# Designing a minibinder against an archaeal oxidoreductase

The starting design is a 93-residue minibinder that lays a strand and a helix against an NAD(P)-dependent oxidoreductase from a Candidatus Bathyarchaeota archaeon, possibly just one domain of the enzyme.

Target: MTKLGILGLGKMGSAFALNLLLKGHEVHVYNRSKERLRELVAKGAIAHPSPYELGKSVDVVVTSLTDQDVVEIIVMGKDGALHGMKRGALWIEMSTIDPDASHQASKQRSQGSIGLMPQS

Starting design: MEEEKIYDIEEFNEDESGVQLRVELGNGRLRIEFVFKDSSESLLINIYFAKEKRRRFEKFIEKLKKNYEKFFEDMLESESFTDFLERLIEDIR

Predicted complex (target, then binder):
Amino acid sequence: MTKLGILGLGKMGSAFALNLLLKGHEVHVYNRSKERLRELVAKGAIAHPSPYELGKSVDVVVTSLTDQDVVEIIVMGKDGALHGMKRGALWIEMSTIDPDASHQASKQRSQGSIGLMPQS
Amino acid sequence: MEEEKIYDIEEFNEDESGVQLRVELGNGRLRIEFVFKDSSESLLINIYFAKEKRRRFEKFIEKLKKNYEKFFEDMLESESFTDFLERLIEDIR
């Protein structure tokens, strides 16, 4: 059974976590604010003390963050989820952006995202 | 390294609105962008994966191209994103 991790429990992240729990998935969560963690833990989510620990425990990491600096810290930073993730795990990043900015962001992320996942 | 492929998927056309899916497959990344006619924003999904899974993502994209209307329907609703995620995980495992 695939273990799913949600990094960041804003409105979108909380909705995903809740929907996945309601469908019977094993859902792991991390958020800086403990209030949102308590709600989801009460509904069966497994909270982690850091993005790294969450990454070690899951097969898929989902982020829905609008601030690239935050993504860099919680995913790719020293204690970021990427460093804990198993070989072959997926990282799914969701965001809303301006269509014109989307074209520019696609170029930047393509240049910087190669090699993020471990390779044999 | 394999060269990056860009896939354009046909836009859903409704009389007053529409959405276009733009799919880009690179080495270790799949980018899906939903472009909405009536919005100044798009929905962007980036999936980062180990290079050995690229063939699985190519097959997923081909399924997406054949069924883009259902895929679009699935992605516009929060419950449908959960279903999309389940389908993706099954196809990629």

All structures and binding outcomes here come from computation, not measurement.

The binder's fourth strand pairs with the target strand running from Trp91 to Ile97. Its second helix covers target Phe16, Leu20, Val60 and Met94, with binder Asp83 and Glu86 forming salt bridges to target Lys23. Each round alters the incumbent, the best design so far. Residues belong to the binder unless marked as the target's.

## Round 1: isoleucine in place of Met1, glutamine of Glu4, histidine of Asn46, proline of Glu52

Asn46 pairs through its backbone with target Glu93, and Glu52 bridges to target Arg87; the others make no steady contact. The variant is a far poorer predicted binder. No reliable placement emerges, so contacts cannot explain the loss.

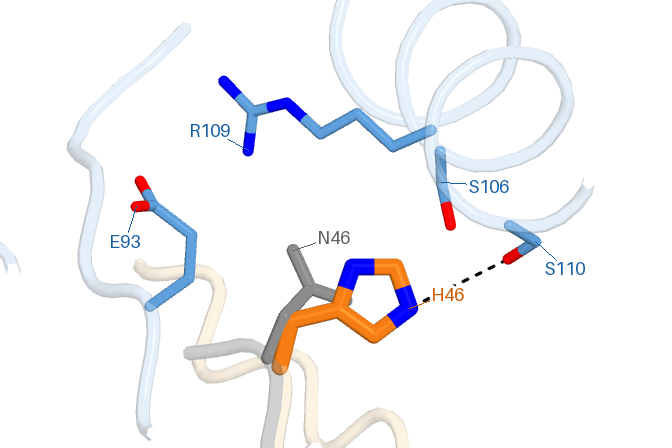
Histidine in place of Asn46 near target Glu93 and Arg109, with the old side chain gray, the new one orange and target residues blue. Throughout, dashed lines are the polar contacts of just the one model drawn; the text goes by what most predictions agree on, which may be fewer bonds.

## Round 2: histidine in place of Glu24 and Glu41, glutamine of Ser42, glutamate of Ala50

Ser42 pairs with target Ile97, Glu41 and Ala50 graze the target, and Glu24 lies clear. The modelled interaction gets weaker. Gln42 adds a hydrogen bond to target Ser102, and Glu50 one to target Gly88, so these gains leave the decline unexplained.

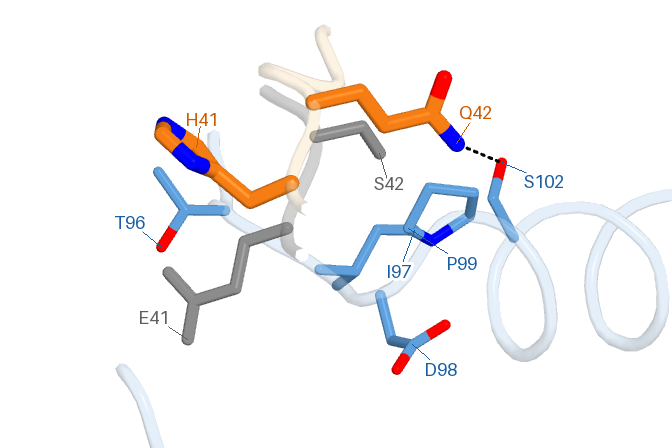
Glutamine in place of Ser42 and histidine in place of Glu41, near target Ile97, Pro99 and Ser102.

## Round 3: threonine in place of Leu44, glycine of Lys51, methionine of Arg93

Leu44 pairs with target Ser95 and touches target Ile97, Arg93 hydrogen-bonds to target Thr2, and Lys51 has no steady partner. The set is predicted to strengthen binding and becomes the incumbent.

Thr44, a good strand former, keeps the backbone pairing but leaves target Ile97. In the shifted pose, Met93 meets target Leu90 and Leu88 reaches target Ile92. Added nonpolar contact may help, though no substitution is isolated.

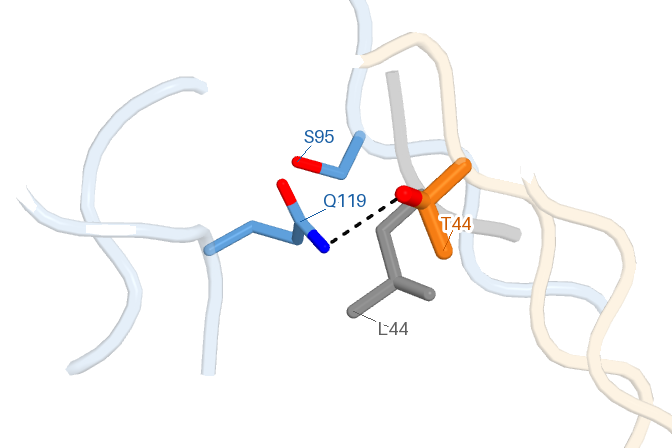
Threonine in place of Leu44 near target Ser95, with the old binder overlaid on the new pose.

## Round 4: lysine in place of Arg31, tyrosine of Glu41, methionine of Leu85, valine of Ile89

Leu85 touches target Leu20, and Ile89 spans target Thr2, Leu4 and Val60. Glu41 grazes target Ile97, while Arg31 now lies clear. This is a poorer predicted binder. Tyr41 rests against target Ile97 and Met85 moves to target Phe16 and Ile92, but Val89 retains only target Thr2, perhaps underfilling a hydrophobic patch.

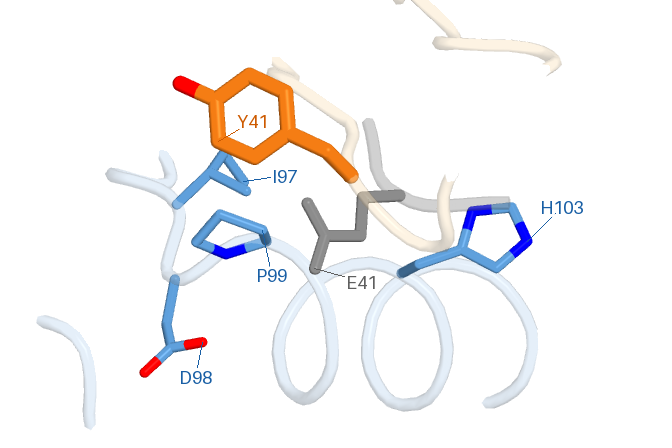
Tyrosine in place of Glu41 near target Ile97 and Pro99, with the old binder overlaid.

## Round 5: aspartate in place of Glu33, isoleucine of Leu88, valine of Ile89

Leu88 contacts target Ile92 beside the patch Ile89 covers; Glu33 has no steady partner. Predicted binding weakens. Ile88 keeps its contact, but Val89 again loses target Leu4 and Val60, supporting the inference that valine is too short here.

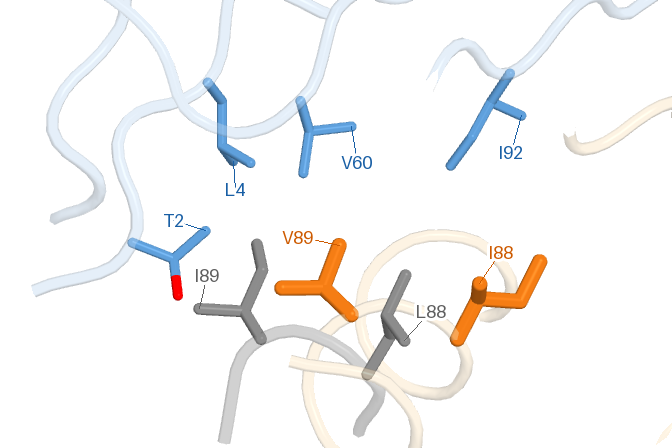
Valine in place of Ile89 and isoleucine in place of Leu88, near target Leu4, Val60 and Ile92.

## Round 6: glutamine in place of Asn46 and Leu85, valine of Ile47, methionine of Glu86

Asn46 and Ile47 line the paired strand, Leu85 touches target Leu20, and Glu86 bonds to target Lys23 and His25. The modelled interaction gets weaker. The substituted strand residues keep their partners, but Met86 gives up the polar bonds. Gln85 brings an amide against target Phe16 and Met94, probably a poor match for that oily surface.

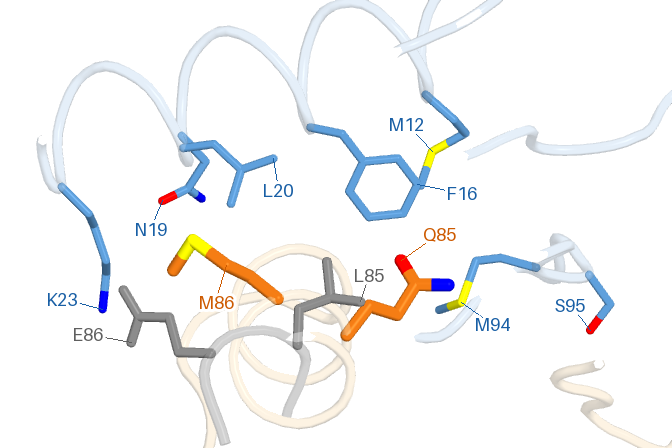
Methionine in place of Glu86 and glutamine in place of Leu85, near target Phe16, Lys23 and Met94, with the old binder overlaid.

## Round 7: alanine in place of Ile47, valine of Ala50, leucine of Tyr68, tyrosine of Glu86

Ile47 lies against target Leu90 and Ile92, Ala50 grazes target Gly88 and Ala89, Glu86 holds target Lys23 and His25, and Tyr68 makes no steady contact. The result is a better predicted binder and the new incumbent.

Val50 nestles against target Met85, Lys86 and Arg87, and its backbone bonds to target Gly88 and Ala89, extending the pairing. Tyr86 trades the salt bridge for ring contact with target Leu4 and His25. Ala47 makes little contact, but may leave room for the shift that brings Ile45 to target Ile92 and Phe49 to target Leu90. The credit belongs to the set.

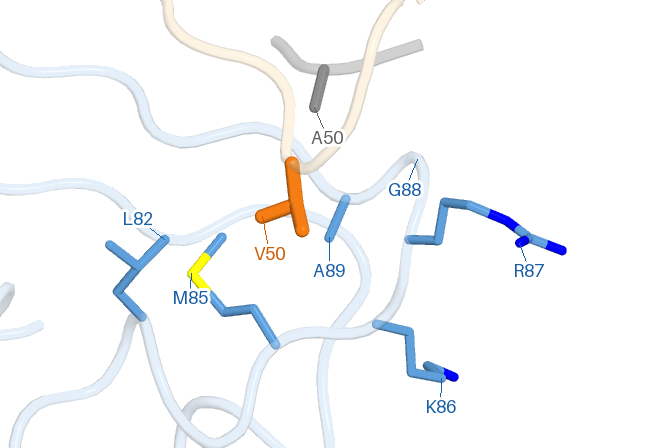
Valine in place of Ala50 beside target residues Met85 to Ala89.

## Round 8: valine in place of Leu43, isoleucine of Ala47, glutamate of Tyr86

Leu43 and Ala47 brush the target strand, while Tyr86 covers target Leu4 and His25. These substitutions are predicted to weaken binding greatly. Glu86 regains its salt bridge but leaves target Leu4, and Ile47 contacts target Ile92 as Ile45 loses it. The restored bridge apparently cannot offset the rearrangement.

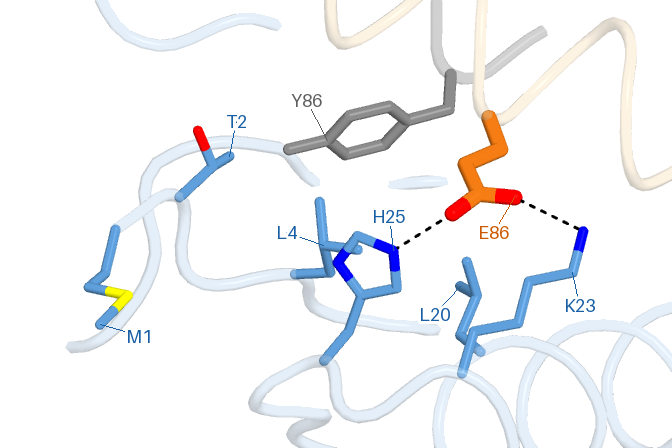
Glutamate in place of Tyr86 near target Leu4, Lys23 and His25.

## Round 9: glycine in place of Phe49, isoleucine of Val50, serine of Thr82, glutamate of Tyr86

Phe49 covers target Leu90, Val50 meets the target loop, Thr82 touches target Phe16, Asn19 and Leu20, and Tyr86 reaches target Leu4. The variant is a poorer predicted binder. Ile50 preserves the extended pairing, but Gly49, Ser82 and Glu86 each surrender a nonpolar contact, a plausible cause.

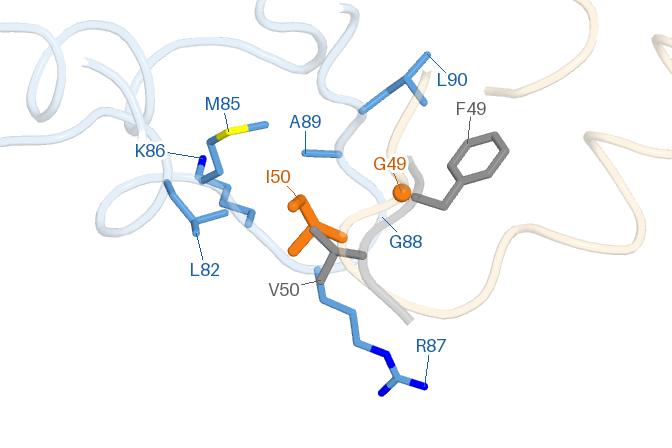
Isoleucine in place of Val50 and glycine in place of Phe49, near target Met85 to Leu90, with the old binder overlaid.

## Round 10: isoleucine in place of Glu41, valine of Tyr48, tyrosine of Leu76 and Ser78

Tyr48 pairs with and leans against target Trp91; the others make little or no contact. The modelled interaction gets much weaker. Val48 keeps both kinds of contact, and Tyr78 reaches target Met12 and Ala15. Losing a ring beside the tryptophan may matter, but the contacts hardly explain so large a drop.

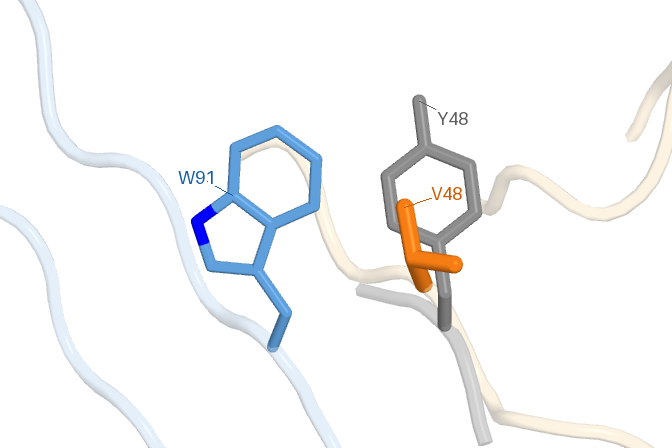
Valine in place of Tyr48 beside target Trp91, with the old binder overlaid.

## Round 11: tyrosine in place of Val50, glutamine of Glu77, tryptophan of Glu79

Of these, only Val50 holds the target, along Met85 to Ala89. Predicted binding weakens sharply. Tyr50 contacts target Leu116 instead, and the pairing with target Gly88 and Ala89 disappears. The ring is probably too bulky for valine's niche.

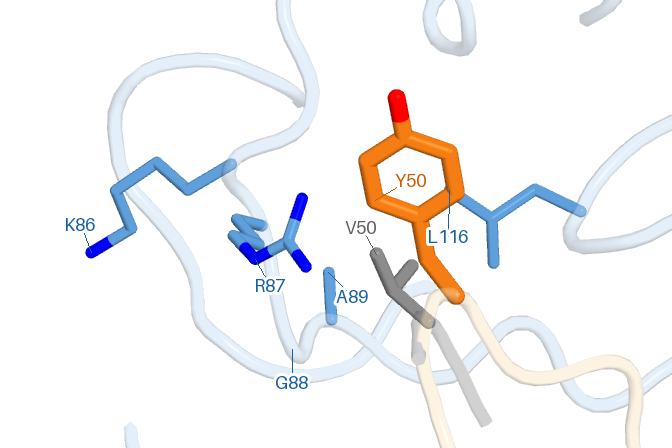
Tyrosine in place of Val50 near target Gly88, Ala89 and Leu116, with the old binder overlaid.

## Round 12: aspartate in place of Glu41 and Ser80, leucine of Asn46, alanine of Leu85

Asn46 pairs with target Glu93, Leu85 now covers target Phe16 and Met94, and Glu41 and Ser80 are peripheral. This is a poorer predicted binder. Asp80 gains a salt bridge to target Lys23, but Ala85 loses target Met94, and nonpolar Leu46 lies against charged target Glu93 and Arg109. Either could be costly.

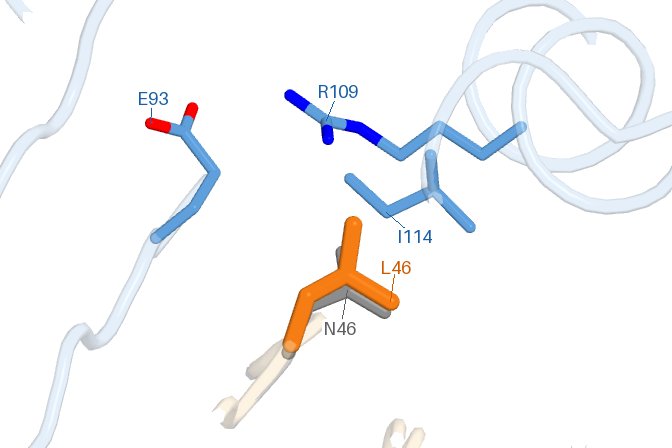
Leucine in place of Asn46 near target Glu93 and Arg109, with the old binder overlaid.

## Round 13: leucine in place of Thr44, isoleucine of Ala47, alanine of Val50, glutamate of Tyr86

Thr44 pairs with target Ser95, Ala47 brushes the target strand, Val50 holds the target loop, and Tyr86 covers target Leu4 and His25. Restoring the starting residues is predicted to weaken binding. Old contacts return, but Ala50 loses the extended pairing, and Ile45 and Phe49 lose their partners, suggesting that these positions work together.

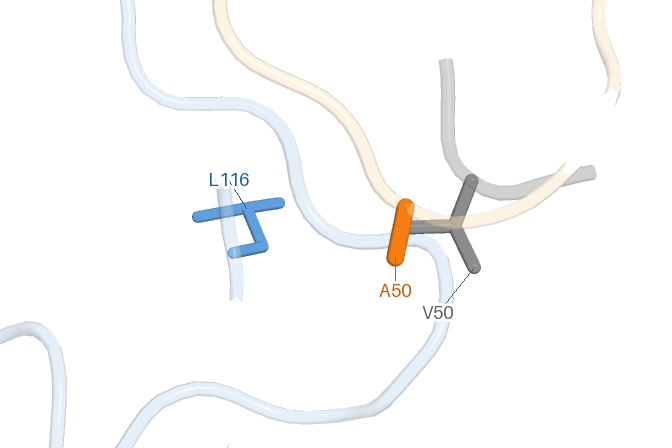
Alanine in place of Val50 near target Leu116, with the old binder overlaid.

## Round 14: glutamine in place of Phe57, tyrosine of Glu79, proline of Phe81, phenylalanine of Glu90

Phe81 contacts target Met94, Glu90 hydrogen-bonds to target Thr2, and the others contribute little contact. The modelled interaction becomes far weaker. Phe90 reaches target Leu4 and His25 but forfeits the hydrogen bond, while Pro81 trades target Met94 for Met12. Glutamine in place of a hydrophobic ring might also unsettle the binder's fold.

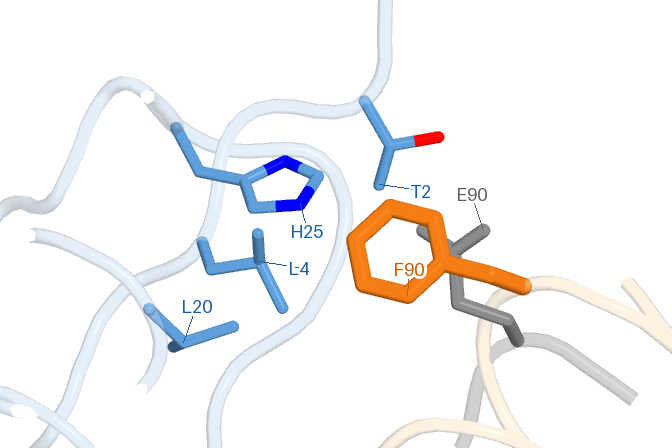
Phenylalanine in place of Glu90 near target Thr2, Leu4 and His25, with the old binder overlaid.

## Round 15: glutamate in place of Tyr48, tyrosine of Phe57, methionine of Ile89

Tyr48 adjoins target Trp91, Phe57 grazes target Leu90, and Ile89 now touches target Val60 and Ile92. The variant is a much poorer predicted binder, with no dependable placement to inspect. As in round 10, position 48 loses its ring, a possible but unproven cause.

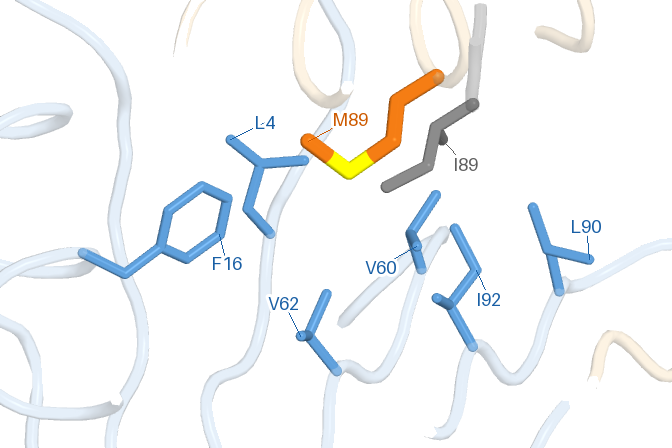
Methionine in place of Ile89 near target Leu4, Val60 and Ile92.

## Round 16: proline in place of Phe49, phenylalanine of Leu76 and Ile92

Phe49 and Ile92 both touch target Leu90; Leu76 lies clear. Predicted binding weakens greatly. Pro49 and Phe92 keep that contact, but Ile45 loses target Ile92. Proline lacks a backbone amide hydrogen and may distort the strand.

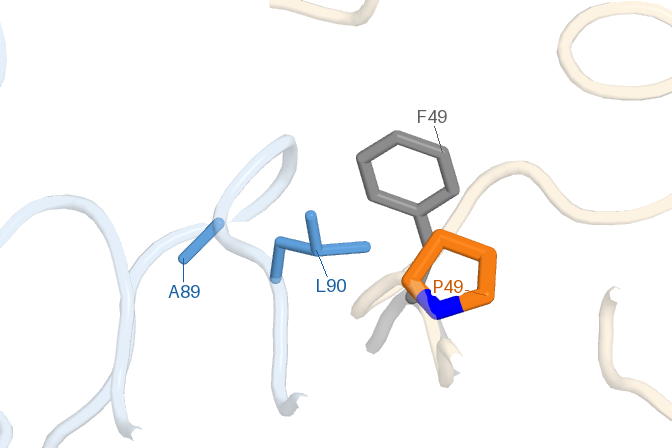
Proline in place of Phe49 near target Ala89 and Leu90, with the old binder overlaid.

## The final design

The best design comes from round 7 and is a better predicted binder than the start, with a confidently modelled interface. It carries Thr44, Gly51 and Met93 from round 3, plus Ala47, Val50, Leu68 and Tyr86.

Final design: MEEEKIYDIEEFNEDESGVQLRVELGNGRLRIEFVFKDSSESLTINAYFVGEKRRRFEKFIEKLKKNLEKFFEDMLESESFTDFLYRLIEDIM

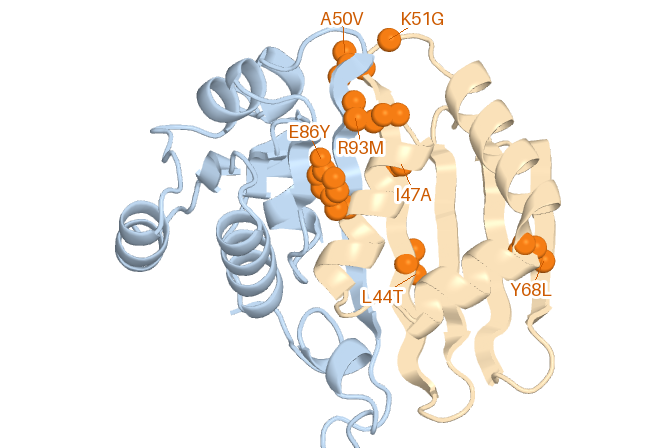
The final complex, with the target pale blue, the binder pale orange and side chains differing from the start as orange spheres.

## What the target wants

The predictions favor a strand paired along target Gly88 to Ile97 through binder positions 42, 44, 46, 48 and 50. They favor an aromatic at 48 beside target Trp91, hydrophobic residues at 45 and 49, a small one at 47, and a compact branched one at 50.

On the helix, they favor Phe81, Leu85, Ile89 and Ile92 over the target's hydrophobic face, with Tyr86 against target Leu4 and His25. Thr82, Asp83 and Glu90 supply polar links to target Asn19, Lys23 and Thr2.

Since substitutions always come in groups, the cautions are inferences. The predictions argue against proline in the pairing strand, a bulky ring at 50, small or polar residues at 85, valine at 89, and trading Tyr86 for a salt bridge.